Substitutions in a nanobody directed at a Bacillaceae helix-turn-helix transcriptional regulator

Target sequence: MVKSLGFRIQQLRKEKGFTQSFVAKKIGYKYSSIISEIESDKKKISAEKLYLLSEIFDVDINEFYKDEKSQNENILI

Starting nanobody (VHH) sequence: DVQLQESGGGLVQAGGSLRLSCAASGSTETIINRGWWRQAPGKEREFVARIGVGDRTKLADSVKGRFTISIDSAENTLALQMNRLKPEDTAVYYCFALMVGKYWGQGTQVTVSS

This is the structural model for those sequences.
């Protein structure tokens, strides 16, 4: 199953126990609805803000791009 | 926006200890992580330690077991406790904060004599 970027963001946020409001504030958004739209793939996230998410979640940015059916990203390791 | 002010540097003999502080003011509630980098004469700035959301810490391998990073949230002050100092720890130590943007202090000198 190929998981979207928005799905992976939501999965990691929930695993770490963060609310959408908390994350929104940390990356410079006033309203949590922006995070909801990003997580449902209704709005794109910039590379700069995705980097900030990786620091908030304390994960390597590659965790956002895992693909259960593809090994392409793994060949560079 | 935040402002960062380091203090606590100085001269110390090898084996001694110093405690650096970094006071933060401004919109500190949006800080994602804070930490310390250092720069010795003629060398590139290198990572020392950071503390992030949930007080999760990371230290450079060269300082693990000797340095401890912490935040006093009541004082909004980042601290770096430096123990068993070595001459190779001699550097200007910079406080930094990551948020939307990166913010640096002006640096504080730490000199470790042999």
């Amino acid at each position: 199953m190929v998981k979207s970027l928005g799905f992976r963001i939501q999965q990691l946020r929930k695993e770490k126990g963060f609310t959408q409001s908390f994350v929104a504030k940390k990356i410079g958004y006033k309203y949590s609805s922006i995070i909801s739209e990003i997580e449902s793939d209704k709005k794109k996230i910039s590379a700069e803000k995705l980097y900030l998410l990786s620091e908030i979640f304390d994960v390597d940015i590659n965790e956002f791009y895992k693909d259960e059916k593809s090994q392409n990203e793994n060949i560079l390791i | 926006d935040v402002q960062l002010q380091e203090s606590g540097g100085g001269l110390v003999q090898a084996g001694g200890s110093l405690r650096l502080s970094c006071a933060a003011s401004g919109s500190t509630e949006t800080i994602i992580n804070r930490g310390w980098w250092r720069q010795a004469p003629g060398k590139e700035r290198e990572f020392v330690a950071r503390i992030g959301v949930g007080d999760r810490t990371k230290l450079a391998d060269s300082v693990k077991g000797r340095f401890t990073i912490s935040i006093d949230s009541a004082e909004n002050t980042l601290a770096l406790q430096m123990n068993r100092l070595k001459p190779e720890d001699t550097a200007v130590y910079y406080c930094f904060a990551l948020m939307v943007g990166k913010y640096w202090g002006q640096g504080t000198q730490v000199t470790v004599s042999s």

The site was a mostly helical face of the regulator, where the nonpolar and aromatic F18, F22, I27, Y51, L52 and I56 lay among the basic K16, K25 and K26 and the acidic E48, E55 and D58. The starting nanobody, which served as the first working design, met it with all three CDR loops. Residues are numbered sequentially along each chain, not by an antibody scheme, and every substitution is in the nanobody. All structures and binding outcomes here were predicted by computer, not measured.

Trial 1. E29D and I32G in CDR1 were combined with L98T in CDR3. E29 had made a backbone hydrogen bond to target K26, I32 had rested against target K26, L52, E55 and I56, and L98 against target Y51, L52 and E55. The variant ranked far worse than the start and was dropped. It could not be placed confidently on the target, perhaps because glycine and threonine removed much of the nonpolar surface covering target L52.

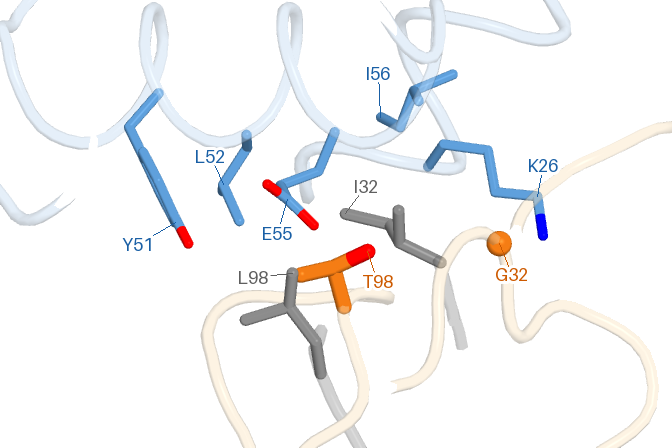
I32G and L98T beside target K26, Y51, L52, E55 and I56, with old side chains in gray, new ones in orange and target residues in blue. Throughout, dashed lines are the polar contacts of just the one model drawn; the text counts only contacts that most of the models share.

Trial 2. E29D was tried with G54L and R56K in CDR2. E29 had the backbone bond to target K26, G54 had no steady contact, and R56 lay against target D58, close to the like charge of target K16. Computed binding went up, and this became the working design. D29 kept the backbone bond and added a salt bridge to target K25, L54 settled against target F18, and K56 remained near target K16. The charge pair and the covered aromatic ring were both plausible gains, though neither was tested alone.

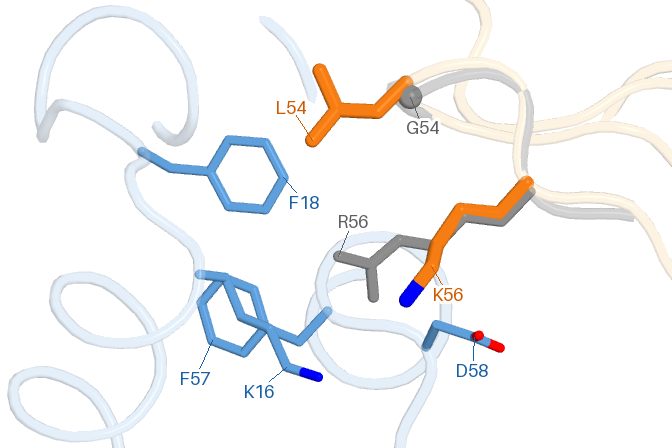
R56K and G54L near target K16, F18, F57 and D58.

Trial 3. I32R and N33R in CDR1 came with V53T in CDR2. I32 had sat among target K26, L52, E55 and I56, N33 had hydrogen-bonded to target E55, and V53 had leaned on target F18, F22 and I56. This set scored far below the working design and was discarded. No reliable binding mode emerged. Although arginine can pair with glutamate, these substitutions put charge and a hydroxyl against largely nonpolar surface, where they would probably be costly to bury.

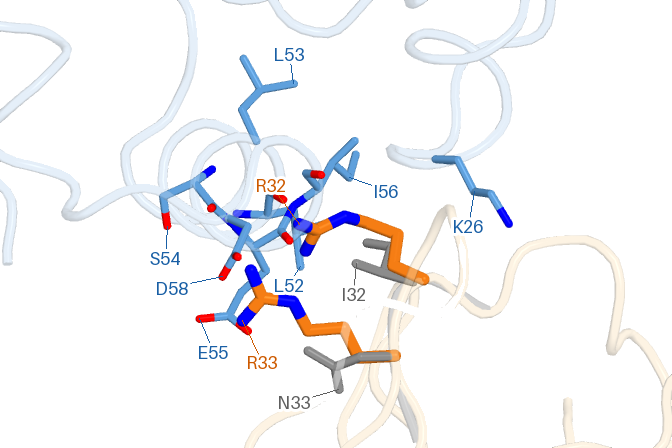
I32R and N33R overlaid on the earlier pose, with target K26, L52, E55, I56 and D58.

Trial 4. The substitutions were R50I and L54N in CDR2 and L98I in CDR3. R50 had formed salt bridges with target E55 and D58, L54 had covered target F18, and L98 had lain along target Y51, L52 and E55. Predicted binding fell sharply, so the working design stood. The variant had no dependable pose. Losing the arginine's charge pairs while making position 54 polar may have undone the CDR2 side of the interface, but a cost from isoleucine's different branching at 98 could not be excluded.

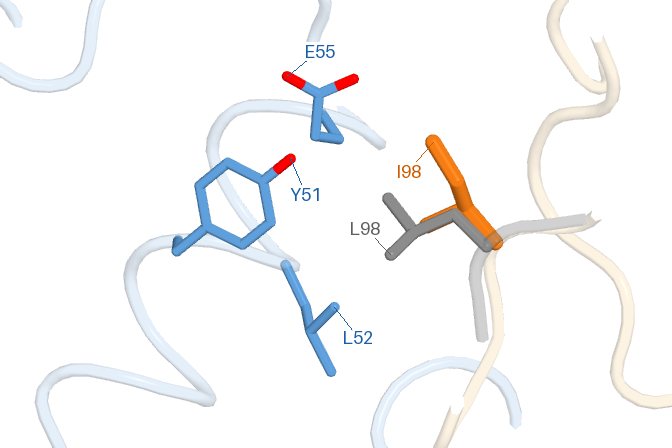
L98I overlaid on the earlier pose, with target Y51, L52 and E55.

Trial 5. R50G, V53P and L54G all fell in CDR2, replacing the partner of target E55 and D58 and the side chains that met the target's F18, F22 and I56 patch. The result ranked far worse and was not kept, and its position on the target was uncertain. The starting design had bound in the prediction with glycine at 54, which suggested that the lost arginine or the proline, with its restricted backbone, contributed.

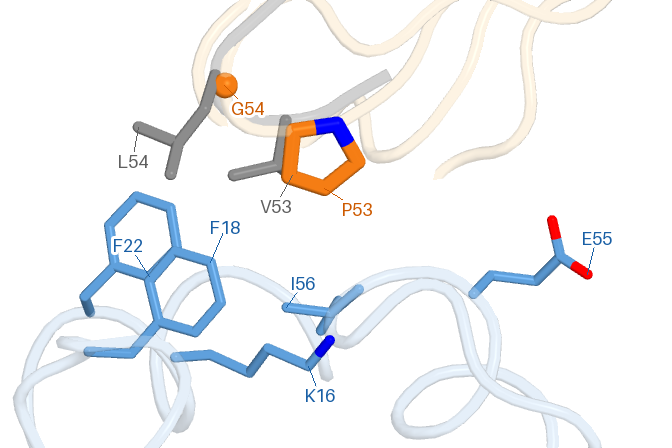
V53P and L54G overlaid on the earlier pose, with target K16, F18, F22, E55 and I56.

Trial 6. I32D and N33K in CDR1 were joined by M99V in CDR3. I32 had contacted target K26, L52, E55 and I56, N33 had bonded to target E55, and M99 had only grazed target L52. Computed binding dropped steeply, and the variant was set aside with no trustworthy pose. Aspartate at 32 would have brought a negative charge against both nonpolar side chains and the acidic target E55, a likely mismatch.

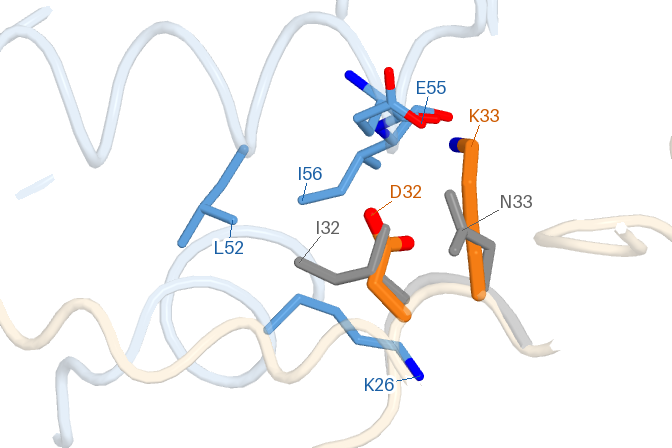
I32D and N33K overlaid on the earlier pose, with target K26, L52, E55 and I56.

Trial 7. T30L was made alone in CDR1, where threonine had just brushed target K25 and K26. It scored above the working design and replaced it. L30 now lay against target K25, and the gain could be assigned to this one substitution. Lysine carries a hydrocarbon stem beneath its charged tip, and leucine probably fitted that stem better than the short, polar threonine had.

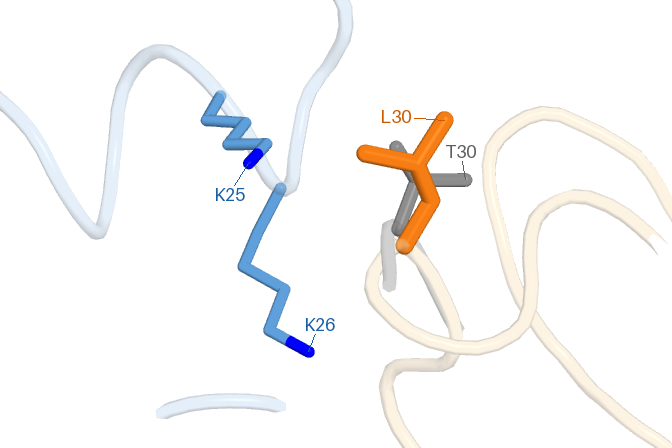
T30L beside target K25 and K26.

Trial 8. N33T, V53I and G101N altered one position in each CDR. N33 had hydrogen-bonded to target E55, V53 in this working design had touched target F18 and F22, and G101 had no lasting contact. The ranking was about the same, and nothing was carried forward. T33 kept the hydrogen bond, I53 extended to target K26 and I56, and N101 found no steady partner. Elsewhere, D29 lost its salt bridge to target K25, which may have offset the added packing.

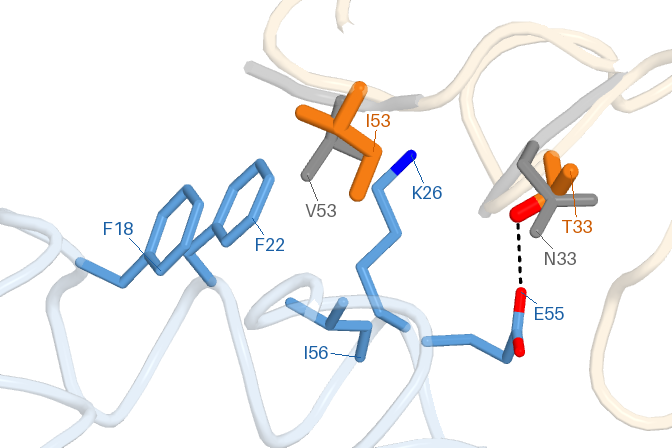
V53I and N33T with target F18, F22, K26, E55 and I56.

Trial 9. L30N and I31V in CDR1 accompanied V100T in CDR3. L30 had rested on target K25, I31 had made a backbone hydrogen bond to target K26, and V100 had sat against target I27. Computed binding went down, leaving the working design in place. V31 kept the backbone bond and T100 still met target I27, but N30 only skimmed target K25 and K26, and the D29 salt bridge disappeared. Weaker contact around target K25 was a likely cause, in keeping with trial 7.

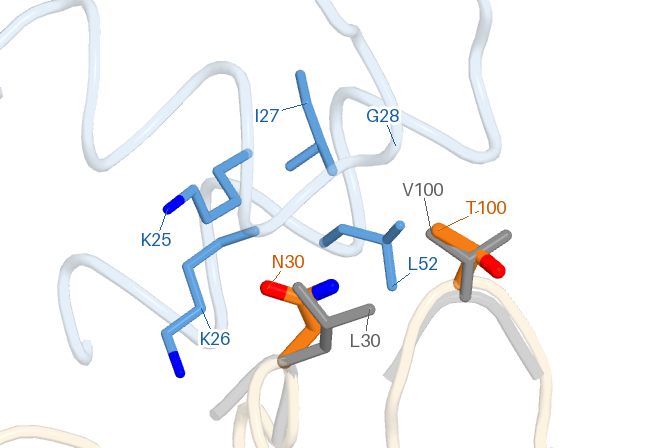
V100T and L30N near target K25, K26, I27, G28 and L52.

Trial 10. K58R changed a CDR2 lysine that had no steady contact with the target. The variant scored level with the working design and was not adopted. R58 did form a salt bridge with target D58. An exposed charge pair has to compete with water, which may be why this one brought no clear gain by itself.

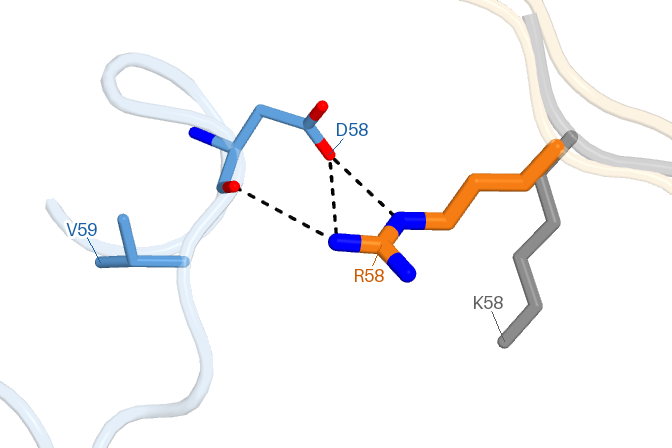
The nanobody's K58R beside target D58 and V59.

Trial 11. I32R in CDR1 was combined with M99Y and V100L in CDR3. I32 had nestled among target K26, L52, E55 and I56, M99 had been at the edge of target L52, and V100 had contacted target I27. This variant ranked far worse and was rejected, with no convincing placement. As in trial 3, arginine may have been poorly suited to the nonpolar surroundings of position 32, though the altered CDR3 side chains could also have interfered.

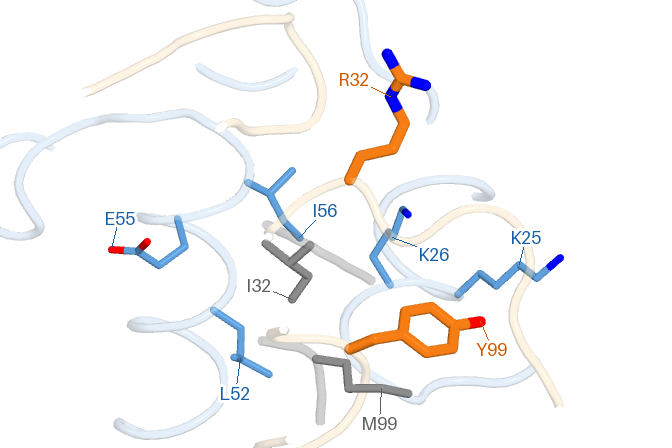
I32R and M99Y overlaid on the earlier pose, with target K25, K26, L52, E55 and I56.

Trial 12. V53I and K56R in CDR2 came with M99G in CDR3. V53 had touched target F18 and F22, K56 now lay against target D58, and M99 had marginal contact with target L52. The combination scored below the working design, which was retained. Yet I53 reached target I56 as well, R56 gained a salt bridge to target D58, and G99 still grazed target L52. These contacts did not explain the decline; glycine may have loosened CDR3.

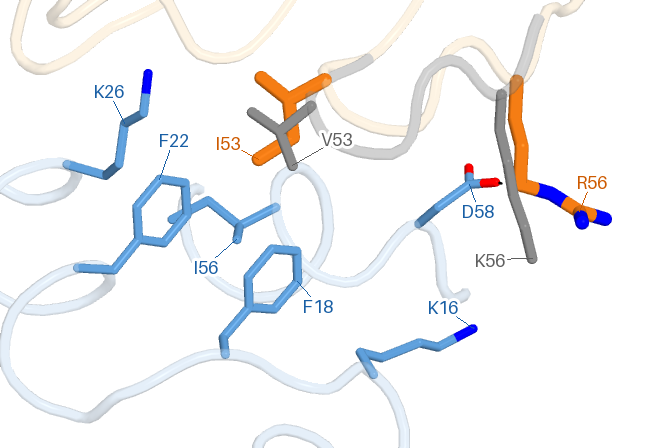
V53I and K56R among target K16, F18, F22, K26, I56 and D58.

Trial 13. D29E and N33Y were made in CDR1, and V100F in CDR3. D29 had paired with target K25 and bonded through the backbone to target K26, N33 had bonded to target E55, and V100 had leaned on target I27. Predicted binding went down a long way, and the variant was abandoned. Its pose was unreliable. Since the starting design had accommodated glutamate at 29, crowding by one or both aromatic rings seemed the likelier cause.

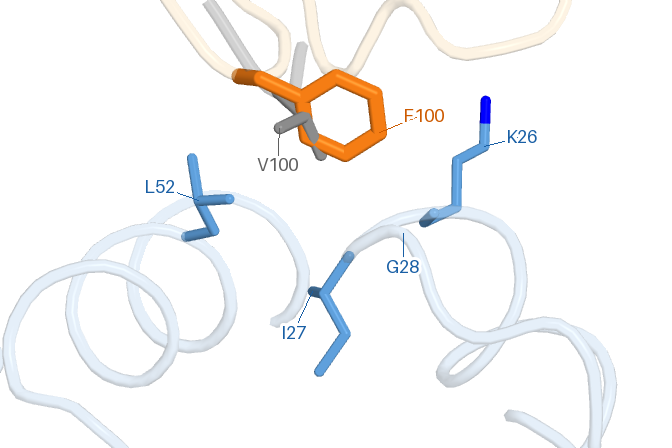
V100F near target K26, I27, G28 and L52.

Trial 14. L30F alone replaced the CDR1 leucine lying on target K25. It ranked worse, so leucine stayed. F30 still rested against the same lysine, and the list of partners offered no explanation. A flat, rigid ring may simply have matched the lysine stem less well than a branched aliphatic side chain.

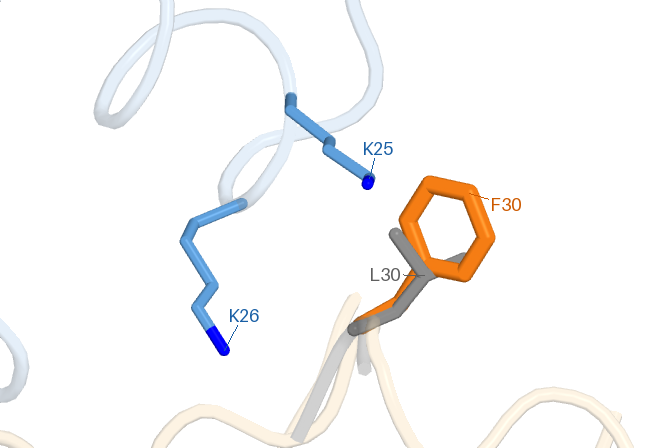
L30F beside target K25 and K26.

Trial 15. N33T and R34I in CDR1 were paired with K58R in CDR2. N33 had hydrogen-bonded to target E55, while neither R34 nor K58 had a steady contact. Computed binding rose, and all three substitutions entered the working design. T33 touched target E55 only lightly, I34 made no steady contact, and R58 again bridged to target D58. N33T and K58R had each appeared in a trial without a gain, which hinted at an indirect effect of R34I or of the combination, but the contacts left the cause open.

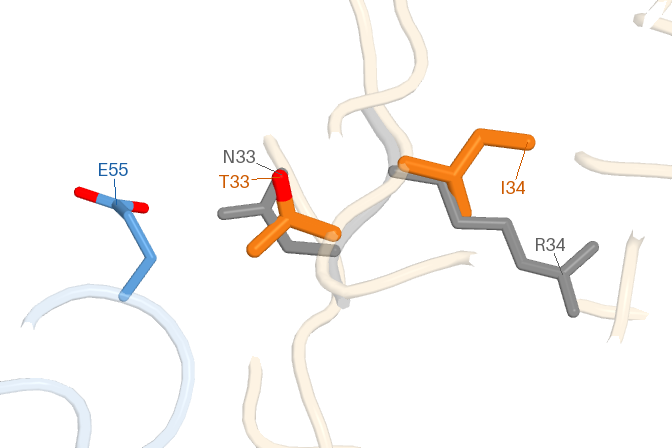
N33T and R34I with target E55.

Trial 16. I31V, L54G and V100A shortened one side chain in each CDR. I31 had the backbone bond to target K26, L54 had covered target F18, and V100 had sat on target I27. The variant scored far below the working design and was not kept. V31 preserved the backbone bond, but G54 lost touch with target F18, and A100 made only glancing contact with target K26, I27, G28, E48 and L52. The loss of nonpolar packing in two places probably accounted for the fall.

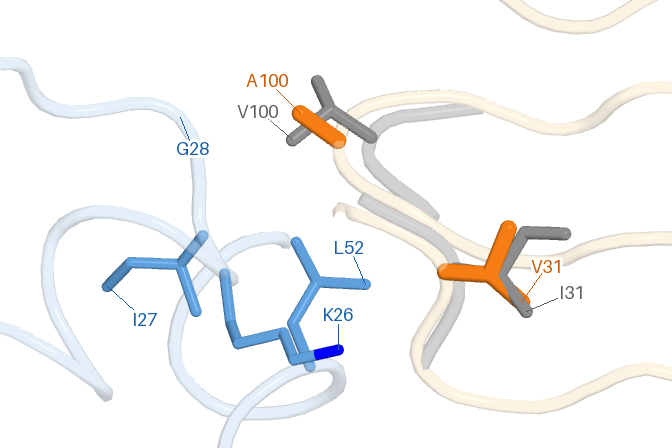
V100A and I31V near target K26, I27, G28 and L52.

Trial 17. D55G and T57A in CDR2 came with L98R in CDR3. Neither D55 nor T57 had a steady contact, whereas L98 had lain against target Y51, L52 and E55. This set ranked better and became the working design. R98 stayed against target Y51 and L52 and added a salt bridge to target E48, while G55 and A57 gained no steady partners. Elsewhere, T33 settled onto target E55, R50 lost its bridge to target D58, and K56 was no longer close to target K16. Arginine's long stem plausibly stood in for leucine while its tip reached an acid, though relief of the lysine repulsion may also have helped.

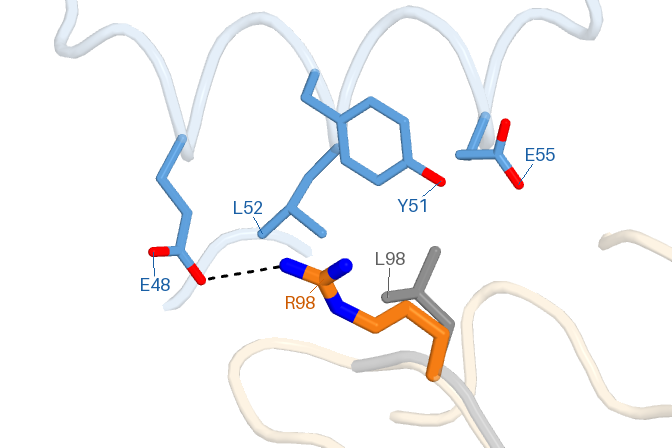
L98R with target E48, Y51, L52 and E55.

Trial 18. I32M in CDR1 was tried with R50S and L54I in CDR2. I32 had contacted target K26, L52, E55 and I56, R50 had paired with target E55, and L54 had covered target F18. Computed binding fell heavily, and the working design was unchanged. No confident arrangement was found. With positions 32 and 54 still nonpolar, the missing arginine was a natural suspect, although the altered side-chain shapes may have mattered too.

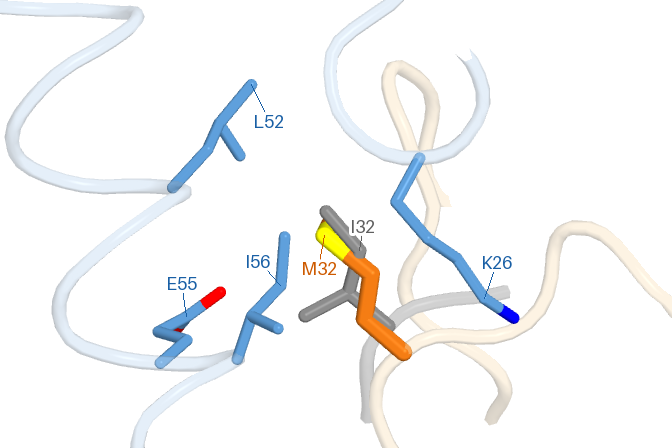
I32M among target K26, L52, E55 and I56.

The best design overall came from trial 17 and carried E29D, T30L, N33T, R34I, G54L, D55G, R56K, T57A, K58R and L98R. It ranked far better than the start, and its predicted interface was confident.

Final sequence: DVQLQESGGGLVQAGGSLRLSCAASGSTDLIITIGWWRQAPGKEREFVARIGVLGKARLADSVKGRFTISIDSAENTLALQMNRLKPEDTAVYYCFARMVGKYWGQGTQVTVSS

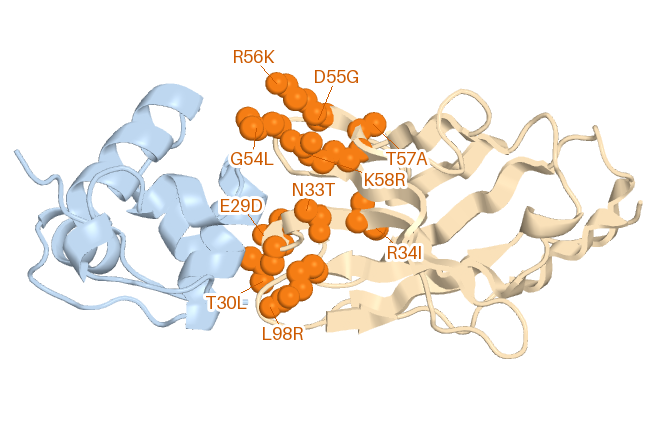
The whole final complex, with the target in pale blue, the nanobody in pale orange and side chains that differ from the start as orange spheres.

Against this target, the predictions favored an aliphatic core: the nanobody's I32 against target K26, L52, E55 and I56, V53 and L54 on the target's F18 and F22 patch, and V100 on target I27. At target K25 they favored leucine at 30, the only gain isolated by a single substitution, with aspartate at 29 supplying a counter-charge and positions 29 and 31 making backbone bonds to target K26. Along the acidic side, the best design paired R50 with target E55, R98 with target E48 and R58 with target D58, although that last pair added nothing evident alone. Position 33 accommodated a small polar residue, asparagine or threonine.

The predictions argued against replacing I32 or R50, since every such variant lost its pose, albeit always with other substitutions present. With the same caution, they disfavored long or bulky residues at 33, departures from L54 or V100, and polar residues or proline at 53. Phenylalanine at 30 also ranked below leucine. Extra contacts did not reliably raise computed binding, and the design that fared best kept its nonpolar core intact while placing complementary charges around it.